The starting design was an antibody Fv directed at a TlpA family protein disulfide reductase from Cytophagales.

Target: MTEKMKITAVGQLAPEIALPNPSGQIVKLSSLRGKYVLIDFWAKWCGPCRAENPNVVRAYNRFKSKGFEVFGVSLDRNKQEWMQAIQEDGLVWTQVSDLQYFNSQAARDYNIQAIPFSILLDKDGKIIAKNLRGAALERKLEEVLGK

Starting design: VH: DVQLQESGPSLVKPSQTLSLTCSVTGDSISKGAWSWIRKFPGNRLEYMGYVDYLGGAEYNPSLKSRISITRDTSKNQYYLDLNSVTTEDTATYYCANWDLEYWGQGTLVTVSA VL: DIVLTQSPATLSVTPGNSVSLSCRASQSVLRFLHWYQQKSHESPRLLIKAASLRASGIPSRFSGSGSGTDFTLSINSVETEDFGMYFCQQGFDDPRTFGGGTKLEIK

Folding the sequences together gives this model.
Amino acid sequence: MTEKMKITAVGQLAPEIALPNPSGQIVKLSSLRGKYVLIDFWAKWCGPCRAENPNVVRAYNRFKSKGFEVFGVSLDRNKQEWMQAIQEDGLVWTQVSDLQYFNSQAARDYNIQAIPFSILLDKDGKIIAKNLRGAALERKLEEVLGK
Amino acid sequence: DVQLQESGPSLVKPSQTLSLTCSVTGDSISKGAWSWIRKFPGNRLEYMGYVDYLGGAEYNPSLKSRISITRDTSKNQYYLDLNSVTTEDTATYYCANWDLEYWGQGTLVTVSA
Amino acid sequence: DIVLTQSPATLSVTPGNSVSLSCRASQSVLRFLHWYQQKSHESPRLLIKAASLRASGIPSRFSGSGSGTDFTLSINSVETEDFGMYFCQQGFDDPRTFGGGTKLEIK
Repeated sequence: MTEKMKITAVGQLAPEIALPNPSGQIVKLSSLRGKYVLIDFWAKWCGPCRAENPNVVRAYNRFKSKGFEVFGVSLDRNKQEWMQAIQEDGLVWTQVSDLQYFNSQAARDYNIQAIPFSILLDKDGKIIAKNLRGAALERKLEEVLGK
Repeated sequence: DVQLQESGPSLVKPSQTLSLTCSVTGDSISKGAWSWIRKFPGNRLEYMGYVDYLGGAEYNPSLKSRISITRDTSKNQYYLDLNSVTTEDTATYYCANWDLEYWGQGTLVTVSA
Repeated sequence: DIVLTQSPATLSVTPGNSVSLSCRASQSVLRFLHWYQQKSHESPRLLIKAASLRASGIPSRFSGSGSGTDFTLSINSVETEDFGMYFCQQGFDDPRTFGGGTKLEIK
């Protein structure tokens, strides 16, 4: 599906995400323009996602003062489980979910077939990298934001 | 109330494959990730690996060439296969969920000629 | 692999007194450090998650603190049912690893 694969191609503008946070307020991805943004598709039930969360926490703590933000999009179906995993893993950044598993509007708009899945955006919201994990995430952030 | 129960042989001969089953009740294994852990004589615990919601697995590098963790979602079971065992593989084997919050009761497997 | 060093190896205490158990990681694990209790003939029981979050059903006399490389499990006013093994476990980097344990025993 060539057109669907182009949705998240490097260089493309990331589709808007506008979903509720845990307090029920709608938060837009575009509200983070001006910063490098990691969109992080994850869920409590996703073991590999939970295994990667420590690396994302480390990157966030190191680079947040340099203009880095994380925009977490959860594919959970249960709000209490979602909030519990946020607390347990220390995911203190923007978190949104429509609680629809893979039927989530964001998952559909981004053609998400499996998680974890992540997208790094530049300050204009353009996609500059995908699926950075472990040390690769921090190395890329060093490249674009400096040590 | 998630419950896990290990089953399999208690005695395995050197060079054979150790095969264990974990039966899960109270939750579906098609969601989440599911672990195997072992405890050696002398109270040393070793995380062995897990199988995830897609059926993919990750293993402790110390076991990588000998270990396989698989699942059968229709039976709500997942499995450990450890090849080419030696007496050093004698341990109590536990299954547990990803968070290591729910553990089975453990099963002692002795590797002896 | 991240090595977790627990000290002391054995801790003798009279019931009613308070104790602290140490876990030191060979590199930072941030707050991804967990504590388990294991009594004779039982499976490990999760006590503390993410350095300081008590698991469900765990008495308030158990508390955890620390971040980075140095972590402490505290038991305020030890009770007779608390004797047994205590393990720390890191979930920061693969493979997940456990400490060697501290045996808490009656003095």

Binder residues carry H: for the heavy chain or L: for the light chain, and unprefixed residues belong to the target. Numbering runs sequentially along each chain. All structures were modelled, and their effects on binding were computed, not measured.

The heavy chain sat over the target's W45–A51 stretch. H:Y50 and H:D52 lay against P48, while H:Y53 touched W45 and C46 and hydrogen-bonded to the I115 backbone. H:W98 covered G47, R50 and A51, and H:D99 paired with R50. The light chain met helical surface: L:L30, L:F32 and L:F92 spanned P54, V57, R58 and D89, while L:K49, L:A50 and L:L53 faced Q87 and E88.

## Mutant 1: L:F92L

L:F92L, in CDR-L3, was predicted to weaken binding. The phenylalanine had rested on P54 and R58, whereas the leucine mutant could not be placed reliably. A flat ring may cover this helix face better than a smaller, branched side chain. The starting design remained the parent sequence.

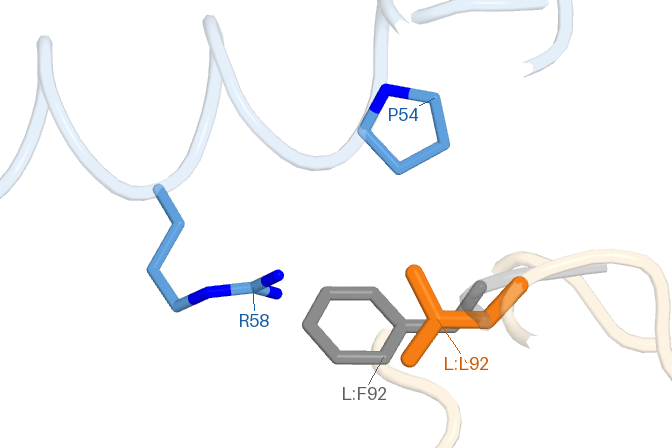
L:F92L beside target P54 and R58, with the old side chain in gray, the new one in orange and target residues in blue. Only one of the repeated predictions is pictured each time, with dashes for its possible hydrogen bonds; the text follows the consensus of the predictions, so the two can differ.

## Mutant 2: L:K49N

Computed binding went down with the framework substitution L:K49N. The lysine had lain against E88 and formed a salt bridge with it, despite the like charge of nearby R50. The mutant's pose was uncertain, but a short, neutral asparagine cannot supply that ion pair. Lysine was retained.

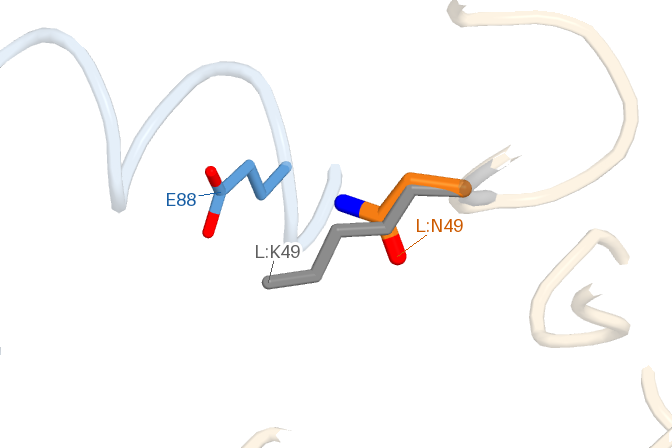
L:K49N overlaid on the parent pose, with target E88.

## Mutant 3: L:F32Y

In CDR-L1, L:F32Y was predicted to strengthen binding. Tyrosine preserved the ring's contacts with P54 and D89 and added a hydrogen bond to the D89 backbone. The hydroxyl probably helped by reaching a polar partner at no cost to packing. This mutant became the parent sequence.

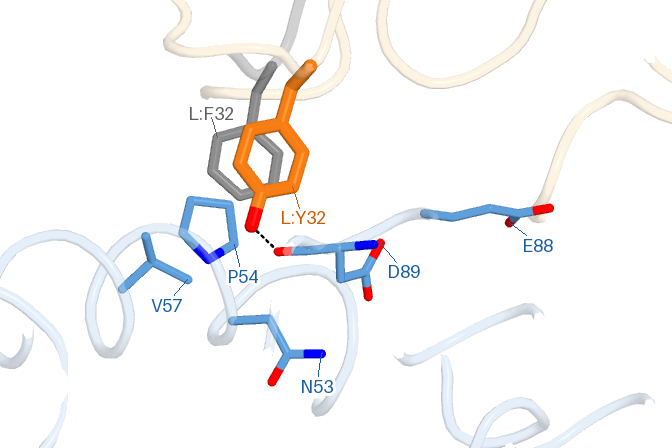
L:F32Y among target N53, P54, V57, E88 and D89.

## Mutant 4: L:L53S

The CDR-L2 substitution L:L53S was predicted to diminish binding sharply. In the parent, leucine leaned on Q87 and E88; with serine, no dependable pose emerged. Those polar target residues have nonpolar stems, which serine is probably too small and polar to cover. Leucine stayed.

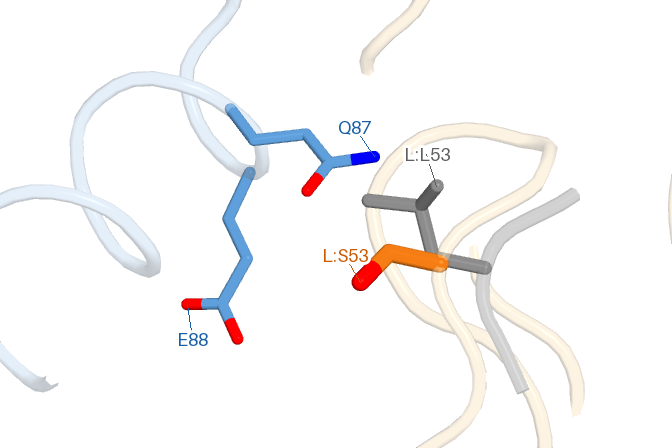
L:L53S next to target Q87 and E88.

## Mutant 5: L:Y32E/L:G91K

With L:Y32E/L:G91K, computed binding went down steeply, and the pair was dropped. The tyrosine had engaged P54 and D89, while the CDR-L3 glycine only grazed P54. The new contacts could not be established. Glutamate may have been repelled by D89, and lysine may have crowded the loop, but neither substitution was tested alone.

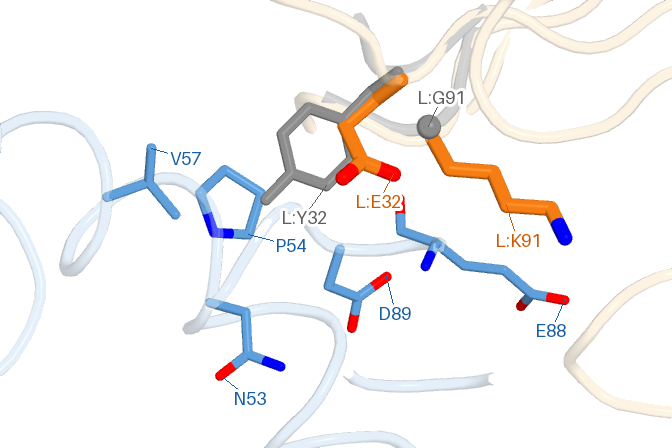
L:Y32E/L:G91K overlaid on the parent pose, with target N53, P54, V57, E88 and D89.

## Mutant 6: H:D99G

H:D99G, in CDR-H3, was predicted to weaken binding greatly. The aspartate had formed a salt bridge with R50 while sitting near the like-charged E88. The glycine mutant had no well-defined placement. Losing the bridge, and perhaps loosening the loop, apparently outweighed any relief from repulsion, so aspartate was kept.

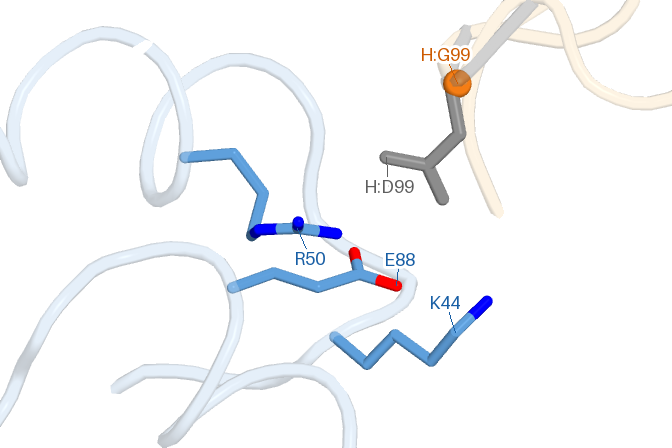
H:D99G overlaid on the parent pose, with target K44, R50 and E88.

## Mutant 7: H:D52E

Computed binding went far down with H:D52E in CDR-H2. Aspartate had sat against P48, and the glutamate mutant gave no trustworthy pose to compare. Because the charge was unchanged, the result suggested little room for an extra methylene beside the proline. The parent sequence stood.

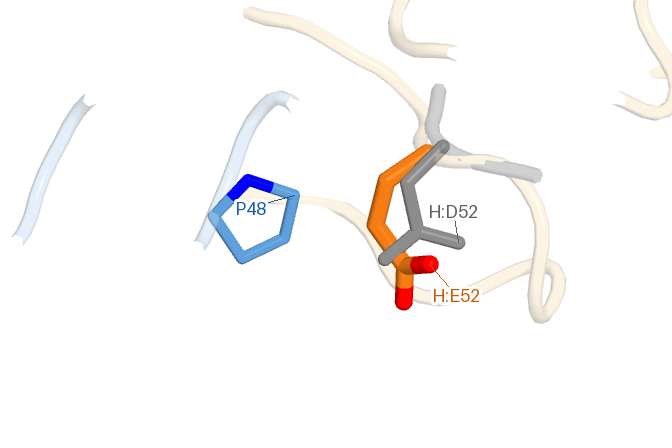
H:D52E beside target P48.

## Mutant 8: L:K49L

L:K49L was predicted to diminish binding severely and was set aside. It removed the lysine that both touched E88 and paired with its charge, and the resulting interface was uncertain. Since neither asparagine nor leucine could stand in, the positive charge was probably what mattered here.

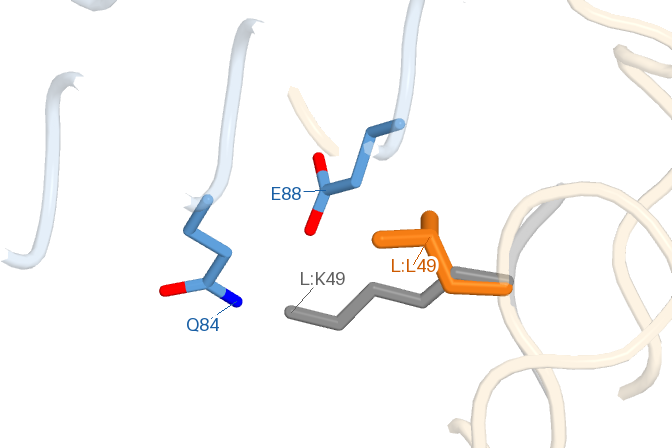
L:K49L overlaid on the parent pose, with target Q84 and E88.

## Mutant 9: H:A33S

The CDR-H1 substitution H:A33S was predicted to boost binding substantially. Alanine had only brushed W45 and G47, whereas serine hydrogen-bonded to the G47 backbone. Glycine leaves its backbone accessible, and a small hydroxyl-bearing residue seemed able to reach it without crowding. H:A33S joined L:F32Y in the parent sequence.

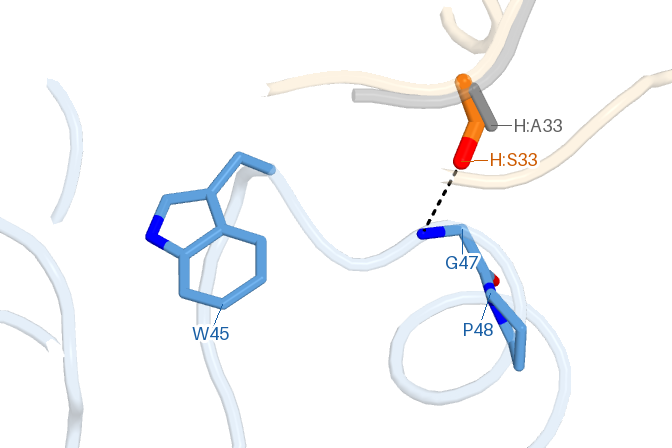
H:A33S with target W45, G47 and P48.

## Mutant 10: H:K31R/L:Y32F

Computed binding went up with H:K31R/L:Y32F. In CDR-H1, the lysine had pressed against the similarly charged R77; arginine lost that contact and lightly touched W45. The restored L:F32 still covered P54 and D89 but gave up the backbone hydrogen bond.

Relief of repulsion from R77 is a plausible explanation, given that tyrosine had earlier outperformed phenylalanine. However, arginine is also positive and H:K31R was never tested alone, so the gain can be assigned only to the pair. Both were carried forward.

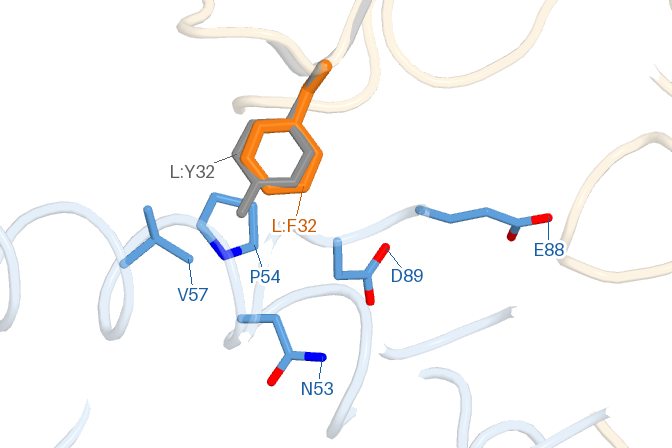
L:Y32F among target N53, P54, V57, E88 and D89.

## Mutant 11: L:F32R

L:F32R was predicted to weaken binding markedly. Where the ring had rested on P54 and D89, arginine touched P54, formed a salt bridge with D89 and hydrogen-bonded to the R50 backbone. These contacts did not explain the loss, though desolvating and ordering a flexible, charged side chain may have been costly. Phenylalanine remained.

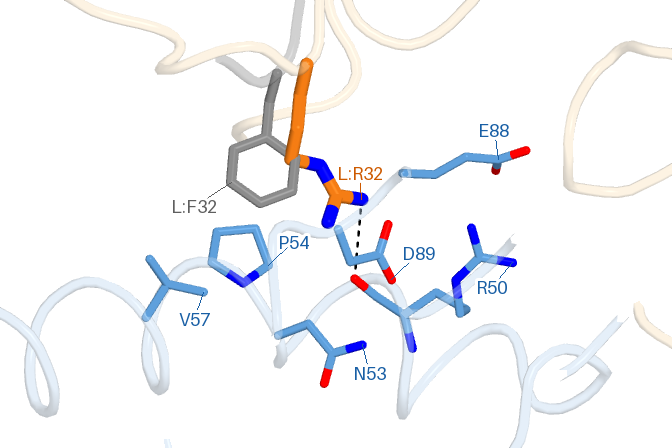
L:F32R with target R50, N53, P54, V57, E88 and D89.

## Mutant 12: H:D99Y

H:D99Y sent computed binding sharply down. In this parent, the aspartate formed salt bridges with both K44 and R50, and the tyrosine mutant could not be positioned with confidence. A large neutral residue had now fared poorly, as glycine had, pointing to a need for negative charge. The substitution was discarded.

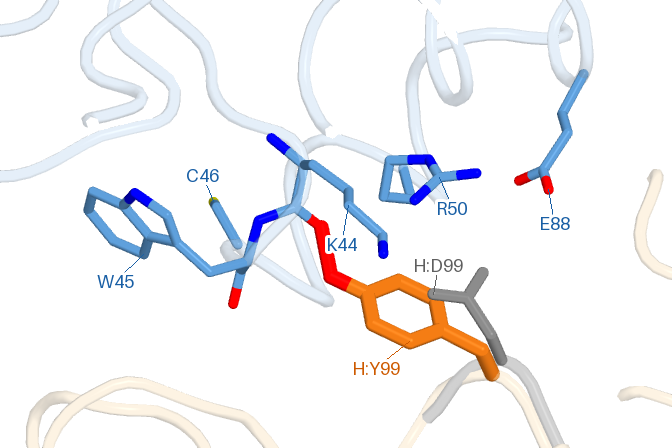
H:D99Y with target K44, W45, C46, R50 and E88.

## Mutant 13: L:F92L

On the updated parent sequence, L:F92L was predicted to diminish binding greatly. Both phenylalanine and leucine contacted P54, so no lost partner accounted for the drop. The two results at this position suggested that a broad aromatic face suits the proline better, and L:F92 was kept.

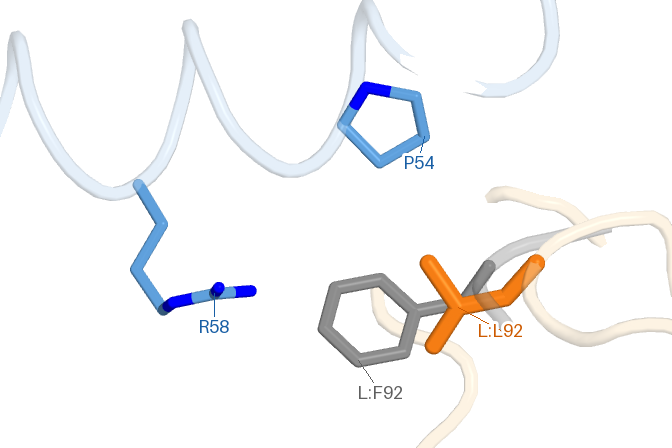
L:F92L next to target P54 and R58.

## Mutant 14: H:Y53V/H:W98F

Together, H:Y53V/H:W98F were predicted to weaken binding severely, and neither was adopted. The CDR-H2 tyrosine had contacted W45, C46 and F102 and hydrogen-bonded to the I115 backbone. The CDR-H3 tryptophan had lain across G47, R50 and A51. The mutant's placement was unresolved. Smaller side chains and the missing hydroxyl probably cost contact, but the two effects could not be separated.

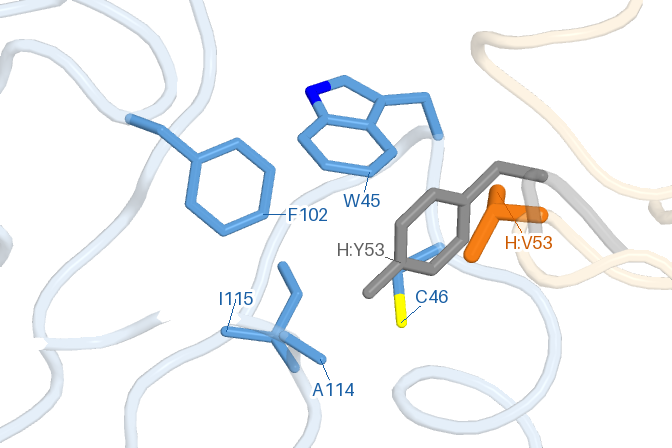
H:Y53V overlaid on the parent pose, with target W45, C46, F102, A114 and I115.

## Mutant 15: L:F32I

Computed binding went down by a wide margin with L:F32I. The ring against P54 and D89 was gone, and modelling yielded no reliable arrangement. Isoleucine is hydrophobic too, so its branched shape was the likely drawback. The parent sequence was unchanged.

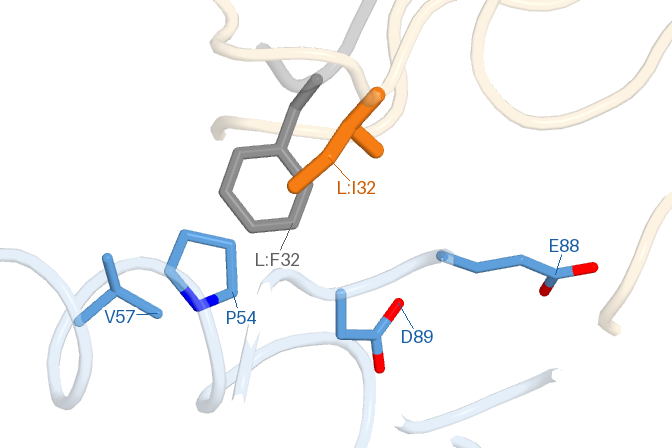
L:F32I with target P54, V57, E88 and D89.

## The resulting design

Mutant 10 was the best overall, with a confidently modelled interface and much stronger predicted binding than the start. It differed from the starting design only by H:K31R/H:A33S, since L:F32 had been restored.

Final design: VH: DVQLQESGPSLVKPSQTLSLTCSVTGDSISRGSWSWIRKFPGNRLEYMGYVDYLGGAEYNPSLKSRISITRDTSKNQYYLDLNSVTTEDTATYYCANWDLEYWGQGTLVTVSA VL: DIVLTQSPATLSVTPGNSVSLSCRASQSVLRFLHWYQQKSHESPRLLIKAASLRASGIPSRFSGSGSGTDFTLSINSVETEDFGMYFCQQGFDDPRTFGGGTKLEIK

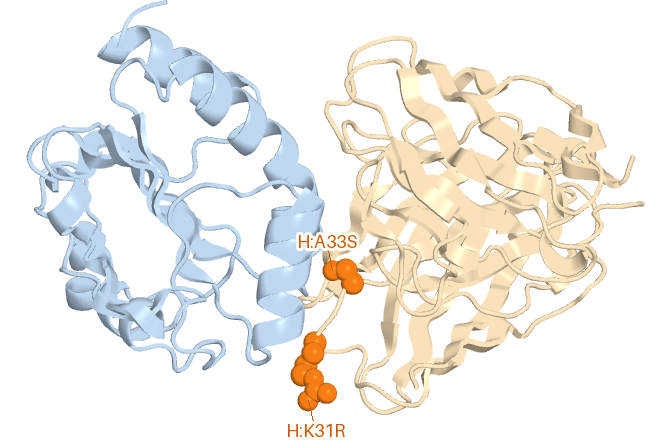
The whole final complex, with the target in pale blue, the binder in pale orange and the H:K31R/H:A33S side chains as orange spheres.

## What this target wants

The predictions favored a small hydrogen-bonding residue, H:S33, at the G47 backbone, and aromatic rings at L:F32 and L:F92 around P54. Tyrosine also suited L:32, and H:R31 was favored in combination with L:F32. Complementary charges appeared important, with acidic H:D99 facing K44 and R50, and basic L:K49 facing E88. The models also preferred the short H:D52 beside P48, the hydrophobic L:L53 over Q87 and E88, and the large aromatics H:Y53 and H:W98, tested only together, along W45–A51.

The predictions argued against neutralizing either salt-bridging residue, lengthening H:D52, making L:L53 small and polar, or exchanging the light-chain rings for aliphatic side chains. At L:32, even a new salt bridge and hydrogen bond did not make up for the ring.